Scientist: A tyrosine near the C-terminus stands out in this site on our target, the ribonuclease P protein component of Candidatus Atelocyanobacterium thalassa.

The target sequence is MGLPKNNRLRHYKAFKSVYKRGECYQSSQFIMHSLFDTNKNHQILPTQFGISISQKVSKKAIVRNYLKRQVKSVIRTFLPKIVSGYQVVIVVKKQPQVCQYNIFLREIKELLINAKIVYGY

The binder, a nanobody, starts as QVQLVESGGGLVQPGGSLRLSCAASGSSIFLYRMGWYRQAPGEQRESVASMYHNGVTEYADSVKGRFTISRDNAKNTVALQMNSLKPEDTAVYYCHALLALTYTRAEYWGQGTQVTVSS

Predicted complex (target, then binder):
Amino acid sequence: MGLPKNNRLRHYKAFKSVYKRGECYQSSQFIMHSLFDTNKNHQILPTQFGISISQKVSKKAIVRNYLKRQVKSVIRTFLPKIVSGYQVVIVVKKQPQVCQYNIFLREIKELLINAKIVYGY
Amino acid sequence: QVQLVESGGGLVQPGGSLRLSCAASGSSIFLYRMGWYRQAPGEQRESVASMYHNGVTEYADSVKGRFTISRDNAKNTVALQMNSLKPEDTAVYYCHALLALTYTRAEYWGQGTQVTVSS
């Protein structure tokens, strides 16, 4: 259901850091921010994902939580091929009317490819 | 499976320069962290230089300002430009490739090339 613990970006300070320092990528439904960060001993840590939903999409928490679950489901599909070392925030900026999961899958794949975060595509 | 073959080693005088090359085959190095390690007789293998897939570099303190790592993803090669060489740089130099994914880690080494800095 959710992302594995080691792949979750959990801290609000981490979200702010990614927004401030990260590279920005855009698609029709999403804005993606990515920050490549090695730790103090030059170790490569697992890539962590955070998901934010604009209130412009829906003011209803149940809708926003559903969208987060769909984005997490798409991310889980790619996890085996995710390159480690990133902190990533995906912002949902709008909701498509039809074929939502397939649109999310296609666009997130393209974002990850463009950011050099996914292997094998 | 990635295979790595180093070239460009040899004998050089102190203060001289050498350029090492590493040719990769079997898979693209596009998303690999590529690096150079070295090992002198009786010593542990140590990291010299590395370059992440996105271009971020790291260098050992002993070589900063003298060595430069570069990659050419189209040619599937990595190079180490070594300037201002010192006798303590004498070692076998190894090319290294690491692909670190969420659940898997693929790591490959070359056979090594000898660099000797002596008058």

Numbering runs sequentially along each chain, without an antibody scheme.

Colleague: Every structure and change in binding here is computed, not measured.

Scientist: The first substitution is E58N in CDR2, where the glutamate touches and hydrogen-bonds to target H42. What happens?

Colleague: It ranks better and is kept. Asparagine makes the same contacts, so those don't explain the gain; shedding the negative charge may help.

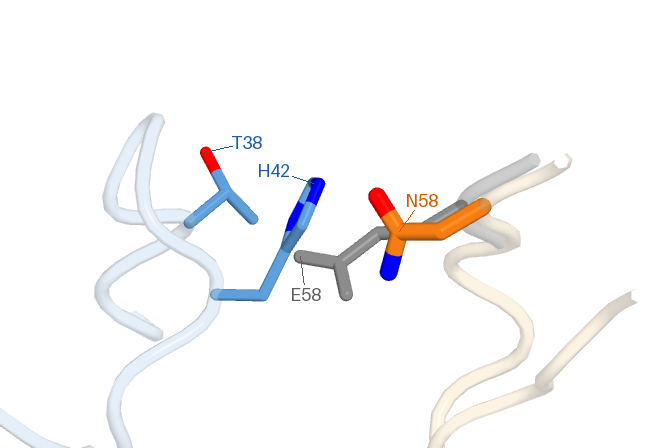
E58N beside target T38 and H42, with the old side chain gray, the new one orange and target residues blue. The close-ups each come from a single predicted structure, whose polar contacts are dashed; only those that persist from model to model count as bonds in the text.

Scientist: In CDR1, L31 rests against target V83, K116 and that tyrosine, Y119. What about L31I?

Colleague: It is predicted to be advantageous and carries forward. I31 keeps only Y119, but binder F30 moves from K116 to Y119, binder H53 reaches V83, and binder N54 hydrogen-bonds to target Y86. Hydrogen bonds to target H42 disappear. Isoleucine's branching near the backbone may seat its neighbours better.

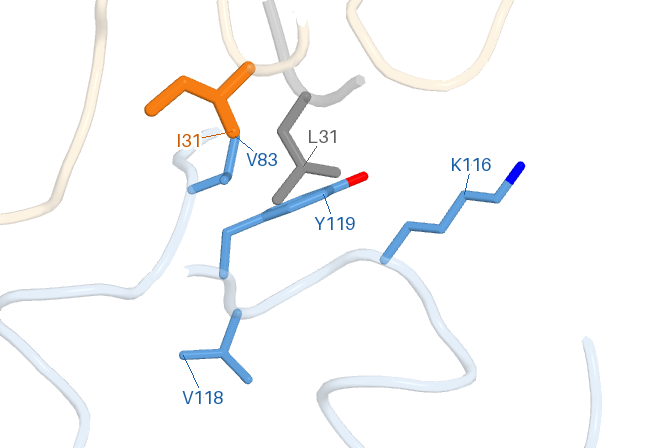
L31I with target V83, K116, V118 and Y119.

Scientist: And A106R, at a CDR3 position with no lasting target contact?

Colleague: It underperforms the best design so far in silico and is dropped. Arginine finds no partner either, while binder L98 loses target I44, suggesting an indirect effect on the loop.

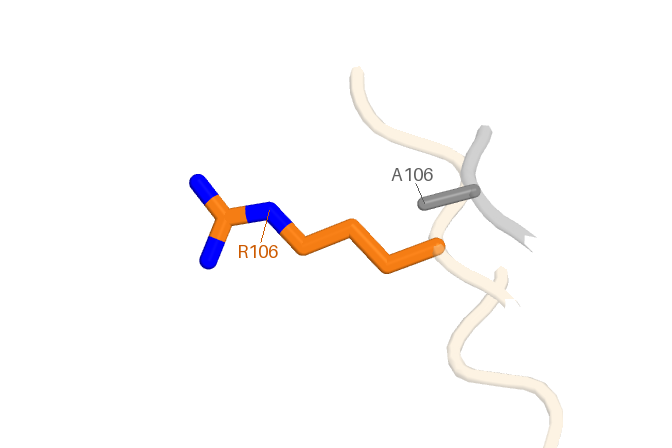
A106R, with no target residue near enough to draw.

Scientist: Next come I31L, A100S, T104I and A106D. I31 touches target Y119, A100 touches target I44 and bonds through its backbone to target S84, and the other two lack stable contacts.

Colleague: That is a predicted loss. S100 keeps the backbone bonds, and I104 and D106 engage nothing. L31 regains its earlier contacts while its neighbours lose those gained with isoleucine, so the reversal may contribute.

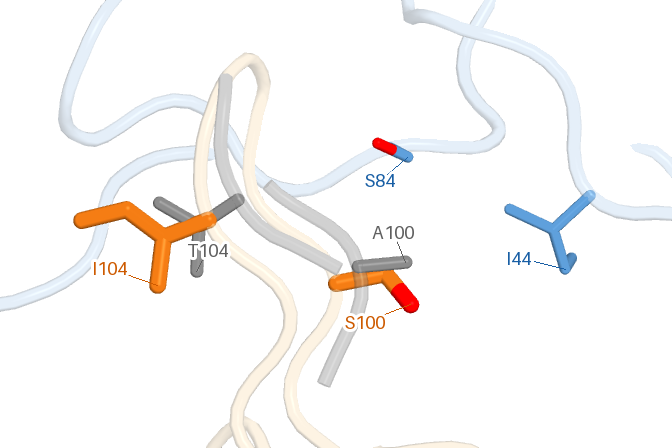
A100S and T104I with target I44 and S84.

Scientist: What of R33L, Y52I, T102S and Y103G? R33 grazes target H42 and I44, and Y52 lies against target F36 and I44. T102 hydrogen-bonds to the target backbone at L79 and I82, while Y103 covers target L79 and P80.

Colleague: They rank far worse, and no reliable pose emerges. Removing two aromatic rings may strip support from both CDR2 and CDR3.

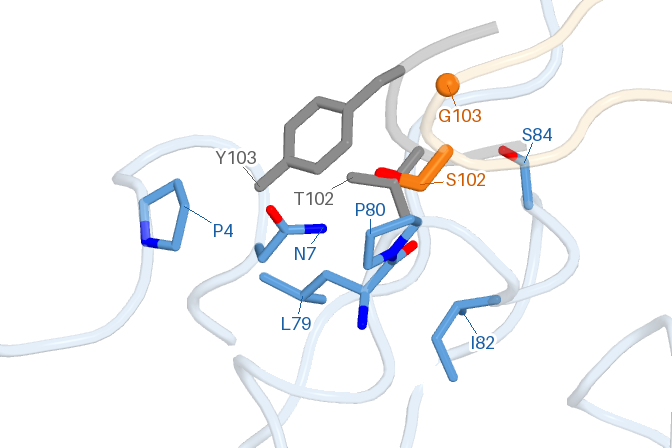
T102S and Y103G with target residues including L79, P80 and I82.

Scientist: Then F30L, R33K, L101V and Y103F? F30 touches target Y119 and L101 touches target I82 and V83, with R33 and Y103 placed as before.

Colleague: The predicted loss is large. The pose shifts, V101 only brushes target S84, and the other three hold no stable contact. The smaller side chains probably fill this surface poorly, though none can be blamed alone.

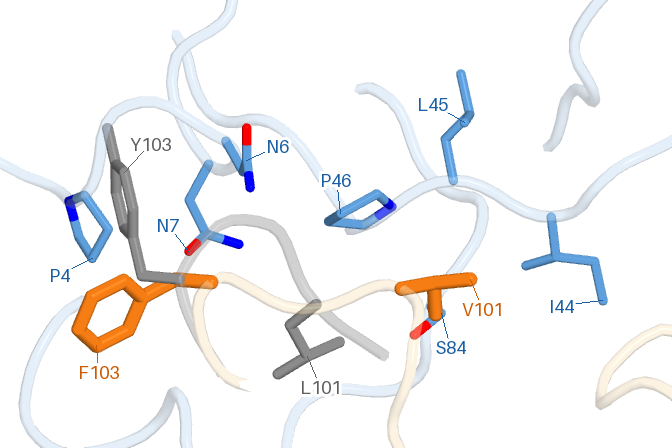
L101V and Y103F near target P4, I44 and S84, with the old binder overlaid on the new pose.

Scientist: Binder Y32 has no persistent partner. How does Y32L fare?

Colleague: It is predicted to be tolerated, ranking about level, and isn't kept. Leucine settles against target F36 and I44, but binder I31 loses target Y119 and binder V56 loses F36, which may cancel the benefit.

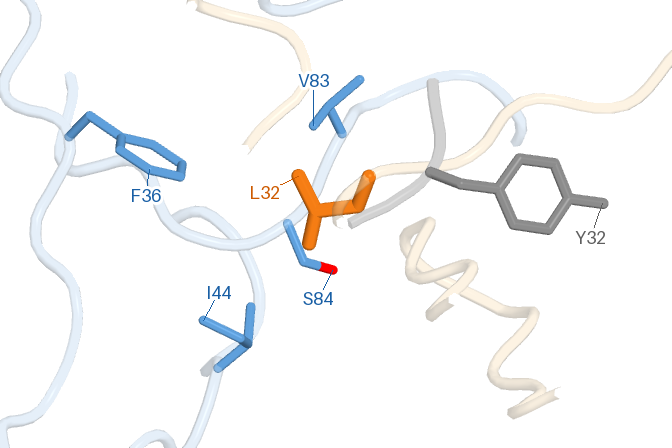
Y32L with target F36, I44, V83 and S84.

Scientist: Now I31T, A100G, Y103W and R105K. On the target, I31 meets Y119, A100 meets I44 and S84, Y103 meets L79 and P80, and R105 skims H42.

Colleague: Together they are predicted to be severely damaging. T31 and W103 keep those partners, G100 keeps only S84, and K105 skims I44. Binder N54 loses its bond to target Y86. Glycine may loosen the loop, but the contacts hardly explain so large a drop.

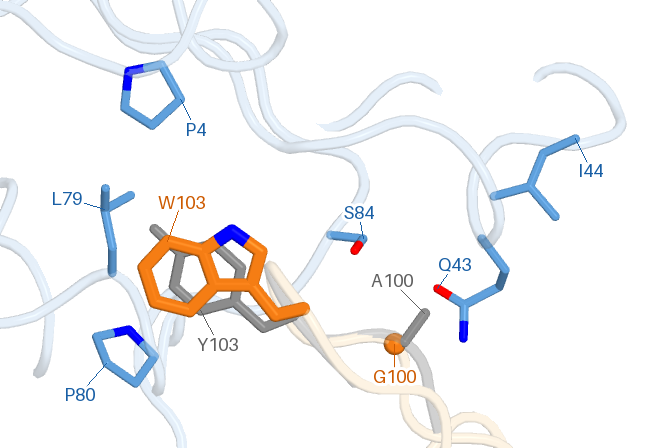
A100G and Y103W with target I44, L79, P80 and S84.

Scientist: What about A100F alone, replacing that alanine beside target I44 and S84?

Colleague: It ranks worse. Phenylalanine touches both and keeps the backbone bonds, but binder L98 loses I44, L101 loses target I82, and F30 loses target Y119. The ring probably crowds its neighbours away.

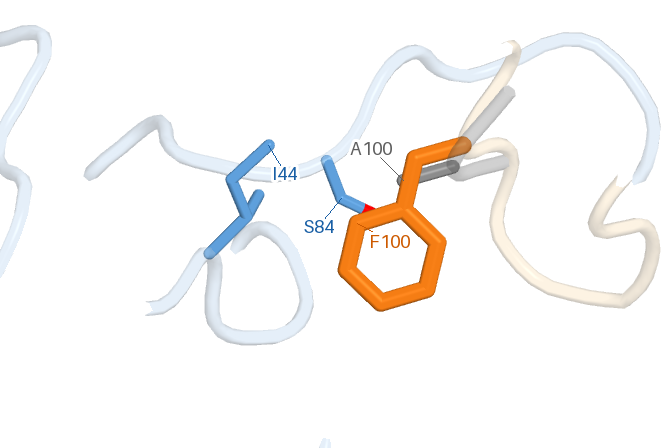
A100F with target I44 and S84.

Scientist: The next round has I31Y, R33Y, H53Y and Y103N. H53 nestles among target F36, V83, Y86, K116 and Y119, hydrogen-bonding to Y86 and the K116 backbone. The others sit as before.

Colleague: It underperforms badly in silico, with a shifted pose. Y31 and Y33 add hydrogen bonds to the target backbone, but Y53 loses F36, Y119 and the Y86 bond, and N103 leaves target L79 and P80. The additions apparently cannot repay those losses.

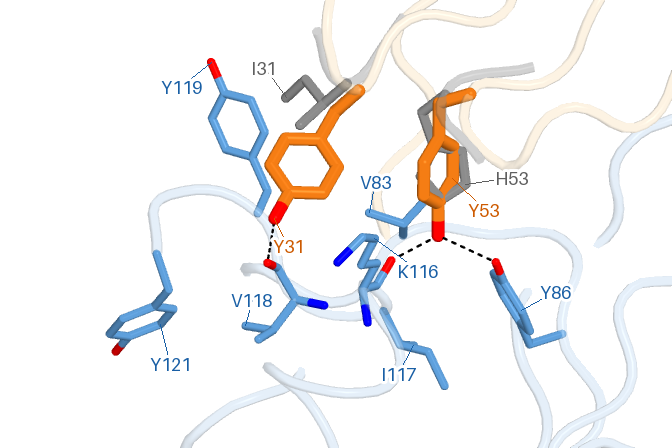
H53Y and I31Y with target V83, Y86, K116 and Y119.

Scientist: And L99Q, where leucine currently has no stable target contact?

Colleague: That ranks far worse. Glutamine grazes target Y119, binder R105 bonds to the backbone of target I44, and binder L101 loses target I82. These modest changes leave the size of the loss unexplained.

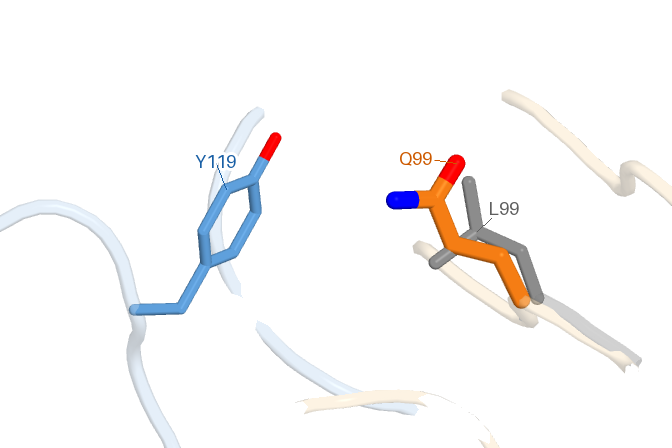
L99Q with target Y119.

Scientist: What about I29V, Y32L, Y59F and L99Q together? None of the old residues holds a steady contact.

Colleague: A predicted gain, and all four join the best design so far. L32 lies against target F36 and I44, and the backbones of binder S28 and V29 hydrogen-bond to target Y119, which binder I31 releases. Binder F30 adds target V83, and R105 bonds to the I44 backbone. F59 and Q99 engage nothing. Since Y32L alone is neutral and L99Q alone very damaging, the substitutions seem to depend on one another, perhaps through loop shape.

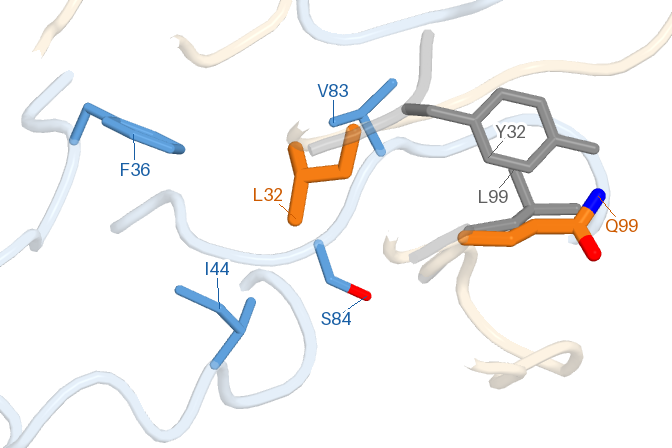
Y32L and L99Q with target F36, I44, V83 and S84.

Scientist: On that design, what does A100S do? The alanine now has just its backbone bonds to target S84.

Colleague: The ranking barely moves, so alanine stays. Serine adds a hydrogen bond to S84, while binder V29 loses its bond to target Y119, possibly an even trade.

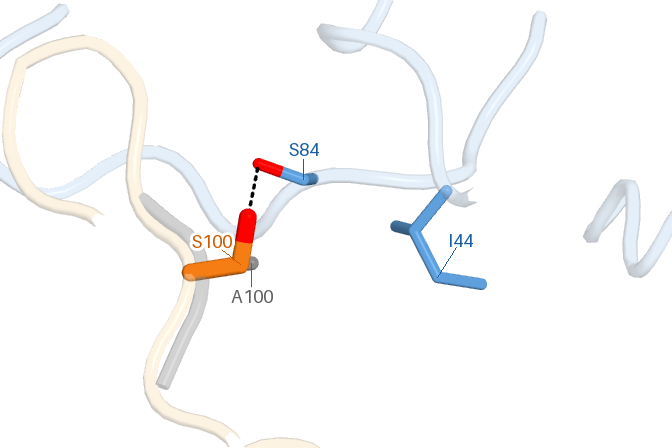
A100S with target I44 and S84.

Scientist: Consider L32N, T102S, R105N and A106K. L32 touches target F36 and I44, T102 holds target L79 and I82, R105 bonds to I44, and A106 is free.

Colleague: The combination is predicted to be damaging. N32 loses F36, S102 keeps its hydrogen bonds but stops nestling against L79, N105 merely brushes I44, and K106 stays free. Reduced nonpolar contact is a plausible cause.

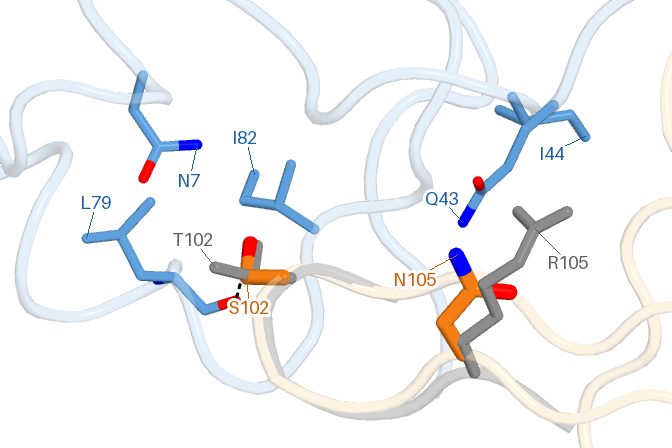
T102S and R105N with target I44, L79 and I82.

Scientist: How about F30L, L32D, Y52K and R105S? F30 covers target V83 and Y119, L32 and Y52 share target F36 and I44, and R105 bonds to I44.

Colleague: They bring a large predicted loss and a different pose. L30 moves to F36, D32 scarcely reaches I44, and K52 and S105 disengage. Charged groups likely suit that hydrophobic patch poorly, since burying them means stripping away water.

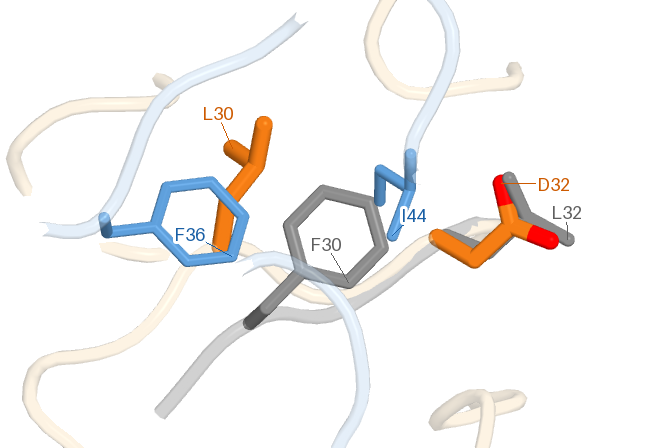
L32D and F30L near target F36 and I44, with the old binder overlaid on the new pose.

Scientist: Binder N58 by now has no stable contact. What follows from N58F?

Colleague: It is predicted to be tolerated, without gain, and is left out. Phenylalanine finds no partner either, consistent with a peripheral position that accepts different uncharged residues.

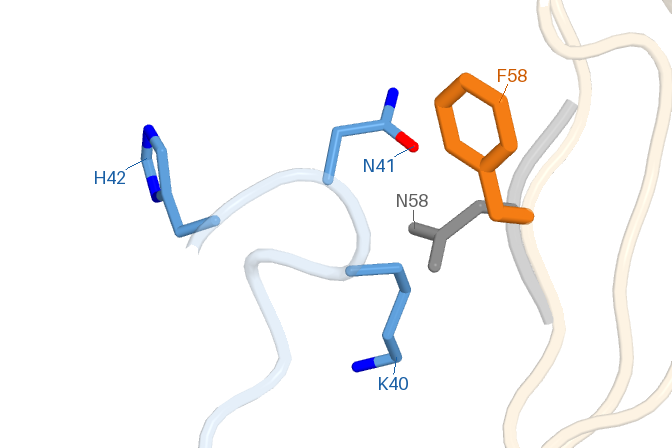
N58F with target K40, N41 and H42.

Scientist: Then R33L, N58Y, T102S and Y103L? R33 grazes target H42 and I44, N58 is free, and T102 and Y103 hold target L79, P80 and I82 between them.

Colleague: This round ranks far worse. L33 and Y58 engage nothing, S102 trades L79 for a bond to target N7, and L103 keeps only P80. Letting go of L79 may be part of the cost.

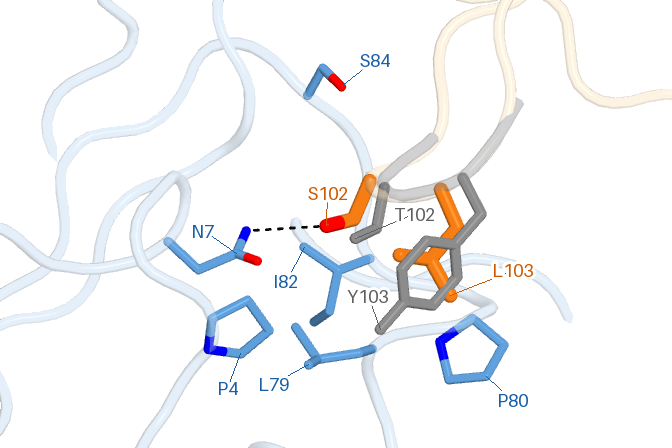
T102S and Y103L with target N7, L79, P80 and I82.

Scientist: And S28V, where the serine's backbone bonds to target Y119?

Colleague: There is essentially no predicted change, and serine stays. Both CDR1 backbone bonds to Y119 vanish, but binder V29 and L101 now lean on that tyrosine, perhaps compensating.

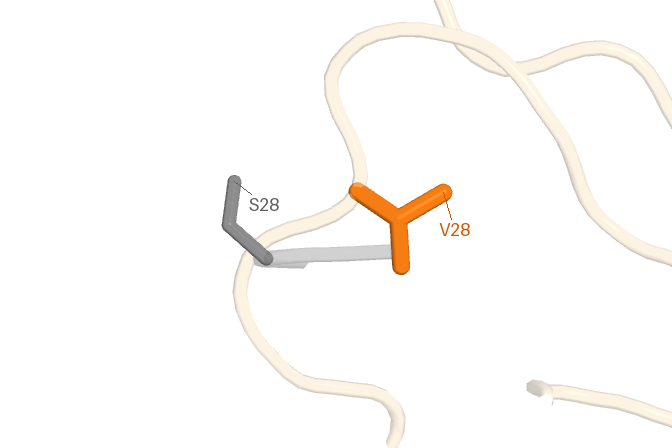
S28V, with the old binder overlaid on the new pose and no target residue near enough to draw.

Scientist: Which design is best overall?

Colleague: The one carrying I29V, L31I, Y32L, E58N, Y59F and L99Q. It ranks far better than the start, and its interface is confidently predicted.

Its sequence is QVQLVESGGGLVQPGGSLRLSCAASGSSVFILRMGWYRQAPGEQRESVASMYHNGVTNFADSVKGRFTISRDNAKNTVALQMNSLKPEDTAVYYCHALQALTYTRAEYWGQGTQVTVSS

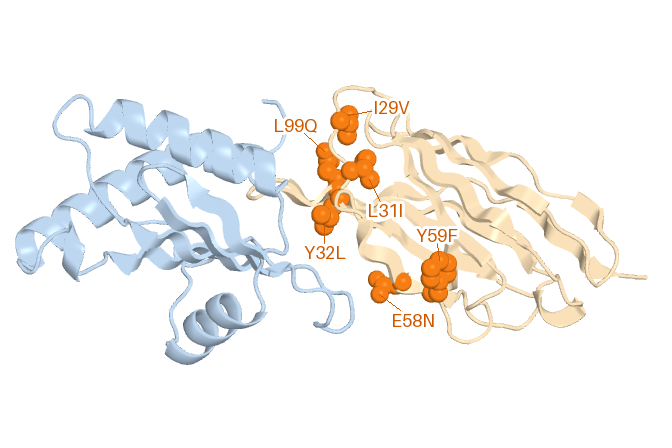
The final complex, with the target pale blue, the binder pale orange and side chains that differ from the start as orange spheres.

Scientist: So what does this target want from a binder?

Colleague: The predictions favor hydrophobic cover supported by backbone hydrogen bonds. In CDR3, that means a small residue at 100 bonding to target S84, L101 on target I82 and V83, and T102 and Y103 around target L79 and P80. Binder L32 and Y52 cover target F36 and I44, while polar H53 and N54 bond to target Y86. In CDR1, they favor aromatic F30 against target V83 and Y119, and isoleucine over leucine at 31. Binder position 58 does better uncharged.

They disfavor bulk at binder position 100 and charges facing target F36 and I44. Every round replacing binder F30, R33, Y52 or Y103 brings a large predicted loss, though always alongside other substitutions. Extra contacts alone promise no gain, and a substitution's predicted effect can depend on those accompanying it.